Researcher: The target is a bacterial DOPA 4,5-dioxygenase, with this sequence: MMKEDTINIVGFHAHIYFDADNRDAAARVREGLTQFEVQLGRWHDKPIGPHPQAMYQVAFLPDQFGKVVPWLMLNREGLDILIHPETGDDVADHTKHSLWLGEKLELNVEFLRPRTANASLRSIRAQGEGVTPE

The starting binder is a nanobody: QVQLQESGGGLVQPGGSLRLSCAASGFNIILLLMSWVRQAPGEGREWVSFIKVVVDEKYYADSVKGRFTIARDNVKNTLYLLMDSLKSDDTAVYYCAKAESWYEYDRPDYWGQGTQVTVSS

Structure prediction before any mutation:
């Protein structure tokens, strides 16, 4: 008996992992992804959150899955890629619900628990000056 | 082409209510983490609330919990902040912002020009 219904998947993320030696490959993959209806995140050249190395995020709705994922299978240039659903259970989505192309990396899943997202409002940092409306 | 336009600010008495709106264009808010950030005169920017839009998961600063409600309309690509029981300490410019993920709620990619909320008697 299935306990989980795919209707609970409301979106997907792909994380394109790279290092200094293959950042150019990550850039080519990123450029190719612009052909799809996706939201490309910024470059993280250092580990952030649960991610153990440099990466950028790609967010998309379920209707793009059958376009984006096969393209990545053919065009990832050897880069390791995590693909996971968005179901509301971040830990499960990055573990038992995950799909890996290439090597499976060890994620720091403790960063996905709600307590680490707790809103201690001591400060917030705006990204650059280029995000003003105009 | 990415824009965030806040509106709905104004002058209100303590105990009053306001509804802020943030119209987004150039991206789909459903794929992102959306937030409200405020800055009082002479202060740094302080997050108020954020929502992981795709799963409708909402978070609030302790200072506003129970008084403010974050909401969205995915069809209009618009974020809202319903503010009730306003206090003078809520006086600030309120910004709508976007981020990739909740572990980056404090590092938004973009924010708007802001809308002034002034709570005074």
């Amino acid at each position: 008996m299935m306990k989980e219904d795919t209707i609970n998947i409301v979106g997907f993320h792909a994380h394109i992992y790279f290092d200094a030696d293959n950042r150019d490959a990550a850039a080519r993959v990123r450029e190719g992804l612009t052909q799809f209806e996706v939201q490309l995140g910024r470059w993280h050249d250092k580990p952030i959150g649960p991610h153990p190395q440099a990466m950028y995020q790609v967010a998309f709705l379920p209707d793009q899955f059958g376009k984006v994922v096969p393209w990545l299978m053919l065009n990832r240039e050897g880069l390791d890629i995590l693909i996971h659903p968005e179901t509301g259970d971040d830990v499960a989505d990055h573990t038992k619900h995950s799909l890996w192309l290439g090597e499976k990396l060890e994620l720091n899943v403790e960063f996905l628990r709600p307590r680490t997202a707790n809103a201690s409002l001591r400060s917030i940092r705006a990204q650059g000056e280029g995000v003003t409306p105009e | 082409q990415v824009q965030l336009q806040e509106s709905g600010g104004g002058l209100v008495q303590p105990g009053g209510s306001l509804r802020l709106s943030c119209a987004a264009s150039g991206f789909n808010i459903i794929l992102l983490l959306m937030s409200w950030v405020r800055q009082a005169p002479g202060e740094g920017r302080e997050w108020v609330s954020f929502i992981k839009v795709v799963v409708d998961e909402k978070y609030y600063a302790d200072s506003v919990k129970g008084r403010f409600t974050i909401a969205r309309d995915n069809v209009k690509n618009t974020l809202y902040l319903l503010m009730d029981s306003l206090k003078s300490d809520d006086t600030a410019v309120y910004y709508c912002a976007k981020a990739e993920s909740w572990y980056e709620y404090d590092r938004p990619d973009y924010w708007g020009q802001g809308t002034q909320v002034t709570v005074s008697s």

Where does it sit?

Modeller: Against strands, loops and helices that mix charged residues, such as target R42, E86 and D90, with nonpolar patches around F60 and F111. Numbering runs sequentially along each chain, without an antibody scheme. Every structure and outcome here is computed, and none is measured.

Researcher: Would E104→Y, in CDR3, make a stronger or weaker binder?

Modeller: Neither; it is predicted to be equivalent. Tyrosine gives up the salt bridge to target R42 but keeps the hydrogen bond to H44 and contact with I48, in a shifted pose. That bridge seems dispensable here. The starting design remains the current lead.

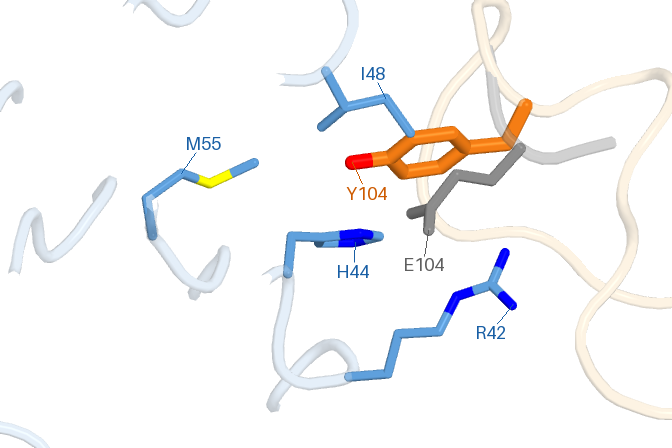
E104→Y beside target R42, H44 and I48, with the old side chain gray, the new one orange and target residues blue. Only one of the repeated predictions is pictured each time, with dashes for its possible hydrogen bonds; some don't hold up in repeat predictions, and the text doesn't count them.

Researcher: Would I regret ordering N28→I in CDR1 with Y105→T in CDR3?

Modeller: Not really; predicted binding is unchanged. Position 28 gains a backbone hydrogen bond to target Q39, while 105 loses its faint contact with target S120 and I124. Neither mutation is kept.

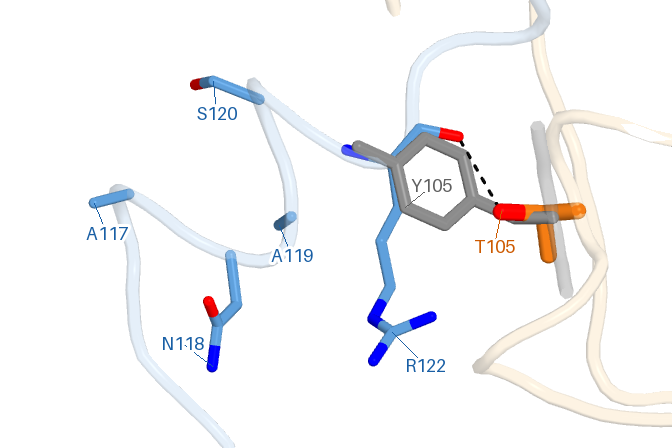
Y105→T near target A117, S120 and R122.

Researcher: How does Y103→F, in CDR3, compare with the current lead?

Modeller: It is expected to bind comparably, and isn't kept. The ring still lies against target I48, G49 and P50, though its hydrogen bond to H51 goes, as does binder E104's to target H44. The ring probably matters more than the hydroxyl.

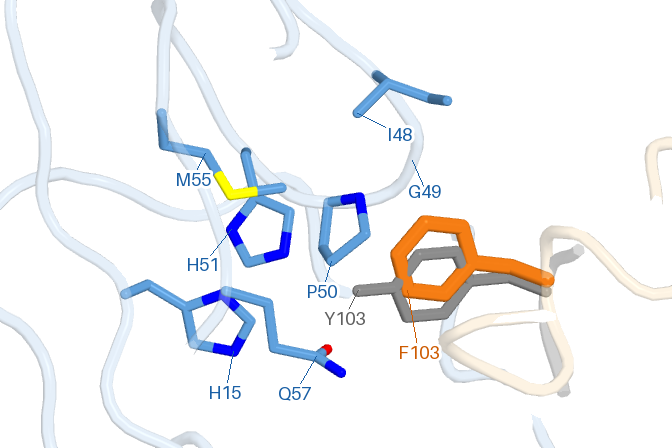
Y103→F beside target I48, G49, P50 and H51.

Researcher: Is the N28→L mutant a stronger or weaker candidate?

Modeller: Neither, by prediction. Asparagine only grazes target Q39 and L61, and leucine finds no lasting partner, so N28 stays.

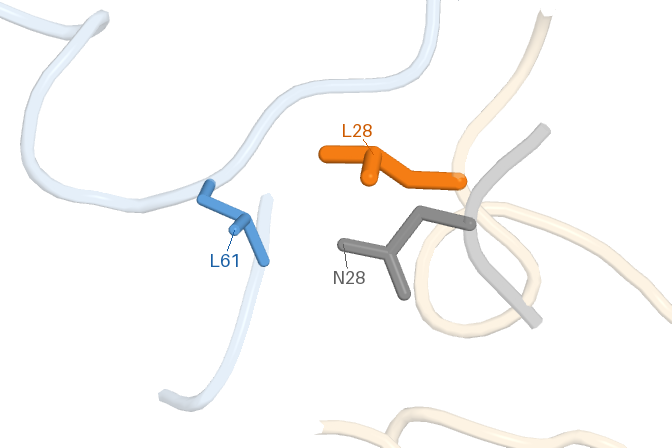
N28→L near target L61.

Researcher: Would I regret Y103→K with Y105→I?

Modeller: Probably; predicted binding gets far worse. The mutant cannot be placed reliably, so its contacts are unknown. Replacing the ring against target I48, G49 and P50 with a flexible, charged chain is a plausible cause, but neither mutation is isolated. Both are dropped.

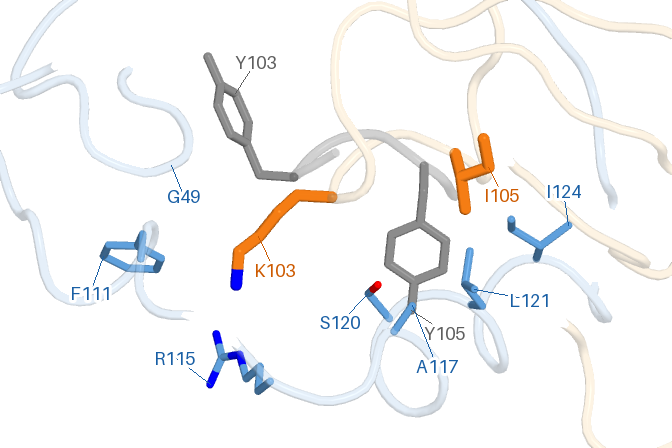
Y103→K and Y105→I with target G49, F111, S120 and I124.

Researcher: After W102→Y and D109→E, both in CDR3, how does binding compare?

Modeller: It is modelled as comparable, so neither is kept. Tryptophan hydrogen-bonds to target D90 and rests against F111 and L112; tyrosine instead bonds to the F111 backbone. The longer acid at 109 leans on target R42, which aspartate only brushes. Gains and losses may cancel.

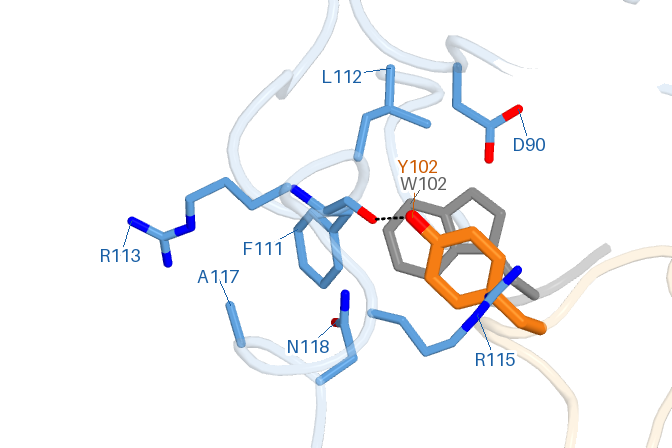
W102→Y among target D90, F111 and L112.

Researcher: Would E100→D, in CDR3, be stronger or weaker?

Modeller: Stronger, the prediction says. The shorter acid keeps contact with target G41, the hydrogen bond to R42's backbone and its own backbone bond to target Q57. It loses the R42 salt bridge and H44 hydrogen bond, while binder V55 gains contact with target E86. Aspartate may fit more comfortably, though the contacts don't clearly explain the gain. This becomes the current lead.

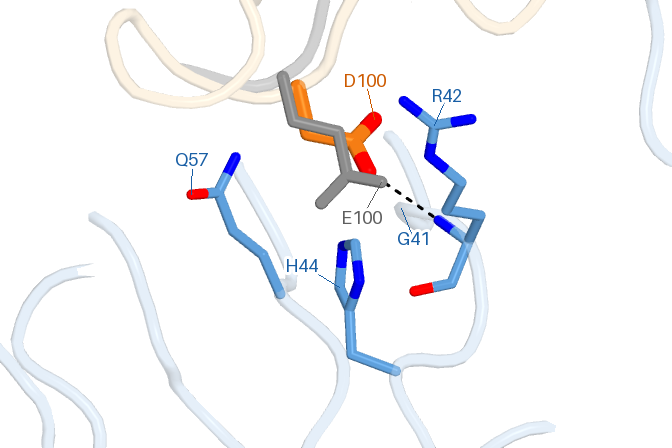
E100→D beside target G41, R42, H44 and Q57.

Researcher: Is L32→S, in CDR1, something I'd regret?

Modeller: No, it improves predicted binding. Leucine merely rests against target Q39, whereas serine hydrogen-bonds to it, and the backbones of binder N28 and L31 now do too. A small polar residue probably lets the loop settle around that glutamine. S32 joins D100 in the current lead.

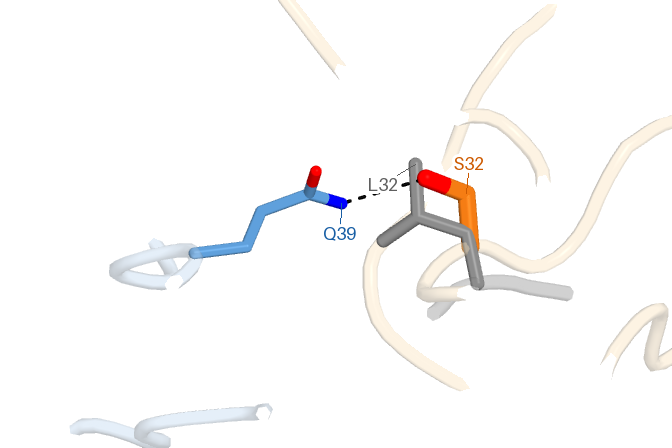
L32→S beside target Q39.

Researcher: How does the neighbouring L31→D compare?

Modeller: It is predicted to bind far worse. Leucine nestles against target Q39, A59, F60 and L61; with aspartate, no dependable pose emerges. Burying a charge on that largely nonpolar patch is probably costly. L31 stays.

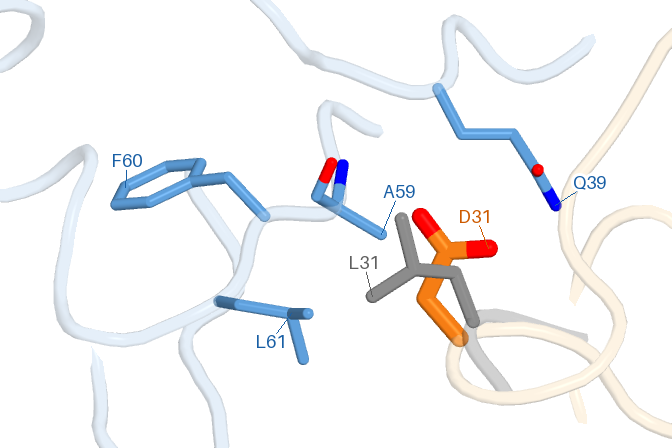
L31→D laid onto the earlier design's pose, with target Q39, A59, F60 and L61.

Researcher: Would D100→K strengthen or weaken binding?

Modeller: Weaken it greatly, by prediction. Aspartate's hydrogen bonds disappear, and lysine brings a positive charge close to target R42, suggesting repulsion. The pose shifts, separating binder W102 from target F111 and binder E104 from target H44. D100 stays.

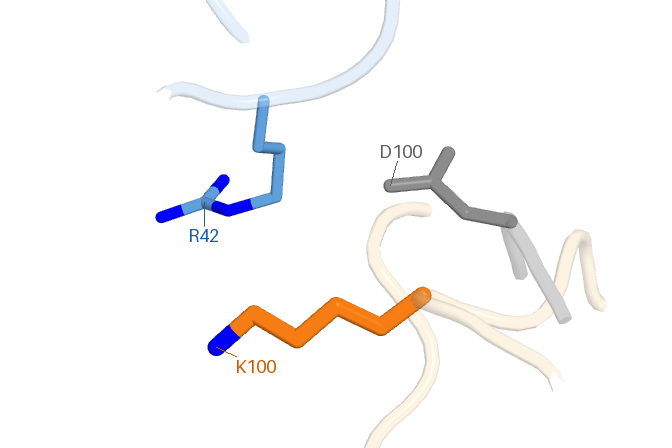
D100→K near target R42, with the old binder laid onto the new pose.

Researcher: Would I regret ordering K52→R, in CDR2?

Modeller: Not really; computed binding is unchanged. Lysine forms salt bridges with target E86 and D90. In a shifted pose, arginine bridges only to D90, while binder Y105 gains contact with target I124, perhaps compensating. The current lead stands.

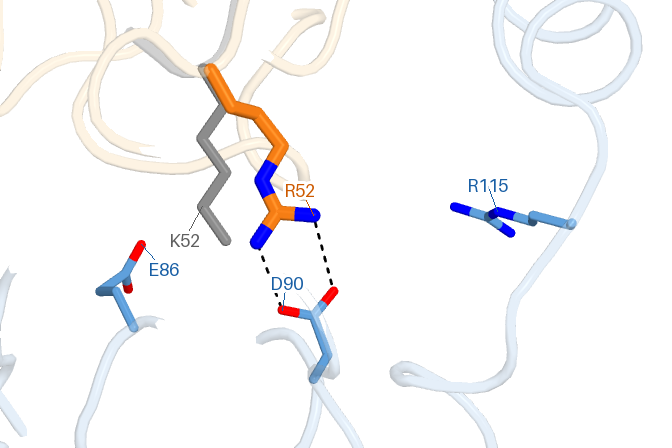
K52→R near target E86, D90 and R115.

Researcher: How does F27→Q in CDR1 with S101→G in CDR3 compare?

Modeller: It is expected to bind worse. Phenylalanine lies against target Q39, which glutamine scarcely reaches; either residue at 101 only skims target Q57. The pose shifts, and binder W102 and E104 lose target F111 and I48 respectively. The missing ring or a floppier CDR3 could be responsible. Neither is kept.

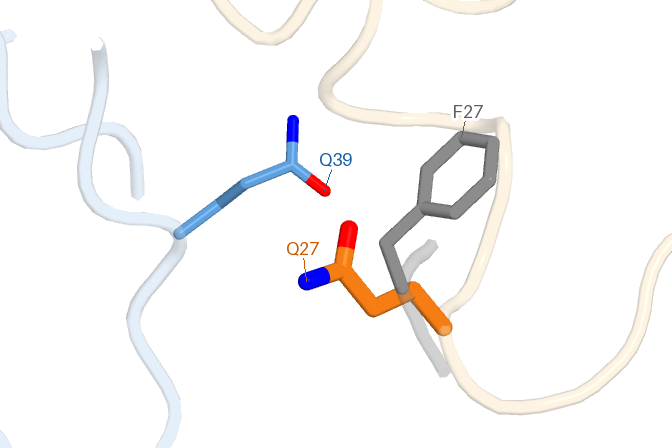
F27→Q beside target Q39.

Researcher: Is E104→H with D109→E a stronger or weaker candidate?

Modeller: Weaker, as modelled. In the current lead, both acids form salt bridges with target R42. Histidine hydrogen-bonds to R42 and H44, and E109 still touches R42, but both bridges vanish as the pose shifts. A new one from binder D100 apparently doesn't make up the loss. The blame can't be apportioned, and both are dropped.

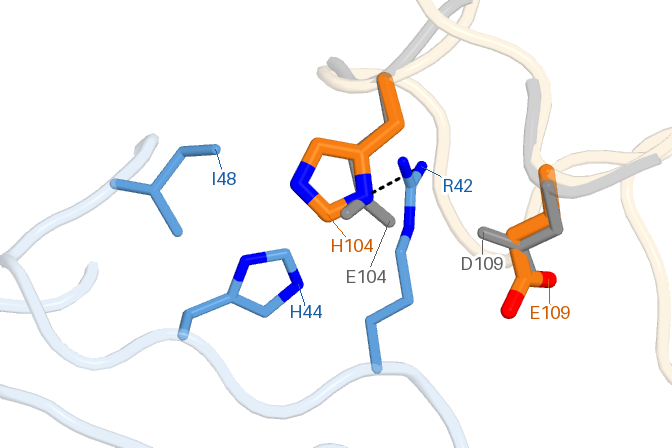
E104→H and D109→E around target R42, H44 and I48.

Researcher: Would I regret L31→V?

Modeller: Probably; predicted binding falls sharply. Of leucine's partners, valine retains only target A59. The pose shifts and, despite a new backbone bond to target H13, CDR1 loses its hydrogen bonds to Q39. Taken with the aspartate mutant, this suggests the position needs leucine's reach as well as its nonpolar character. L31 stays.

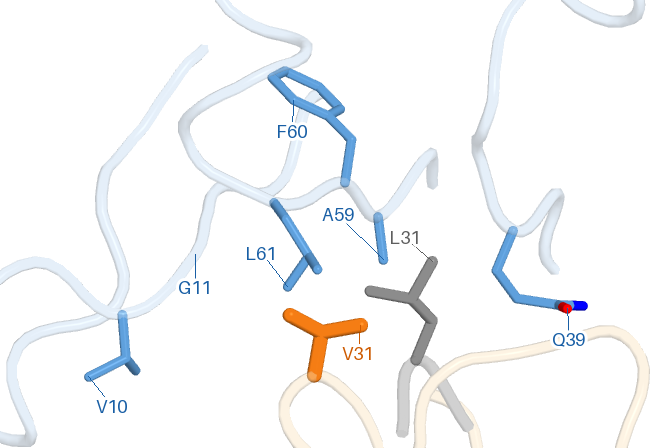
L31→V among target Q39, A59, F60 and L61.

Researcher: Following K52→R and E57→Q together in CDR2, how does binding compare?

Modeller: It is predicted to beat the current lead, and both are kept. In a shifted pose, arginine preserves lysine's bridges to target E86 and D90. Binder Q57 hydrogen-bonds to the backbone of target G88, whereas glutamate has no stable partner. Binder W102 also gains target A117, and Y105 gains target S120 and I124. Since K52→R alone is neutral, E57→Q seems to contribute, by itself or with arginine, perhaps by removing a negative charge near an acidic patch.

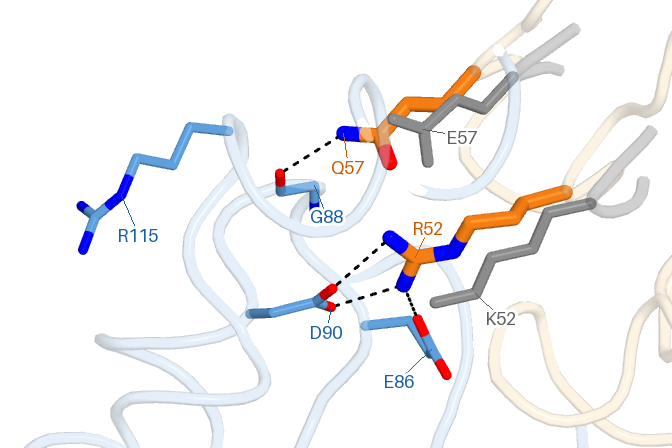
K52→R and E57→Q near target E86, G88 and D90.

Researcher: Which design is best overall?

Modeller: The one carrying L32→S, K52→R, E57→Q and E100→D. It has a confidently modelled interface and is predicted to bind far better than the start. Its sequence: QVQLQESGGGLVQPGGSLRLSCAASGFNIILSLMSWVRQAPGEGREWVSFIRVVVDQKYYADSVKGRFTIARDNVKNTLYLLMDSLKSDDTAVYYCAKADSWYEYDRPDYWGQGTQVTVSS

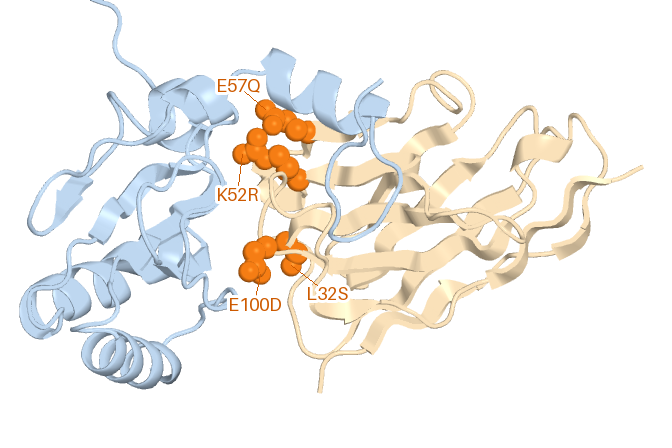
The whole final complex, with the target pale blue, the binder pale orange and side chains that differ from the start as orange spheres.

Researcher: What does this target want from a binder?

Modeller: In CDR1, the predictions favor leucine at 31 against target A59, F60 and L61, and a small hydrogen-bonding residue at 32 for target Q39. In CDR2, they favor a positive charge at 52 facing target E86 and D90, with arginine there paired with neutral glutamine at 57. In CDR3, they favor aspartate at 100, acids at 104 and 109 around target R42, and aromatic rings at 102 and 103, although 104 also tolerates tyrosine. They disfavor shortening or charging 31 and placing a positive charge at 100. Less certainly, because those mutations come in pairs, they argue against removing the rings at 27 and 103 or giving up the salt bridges from 104 and 109 together.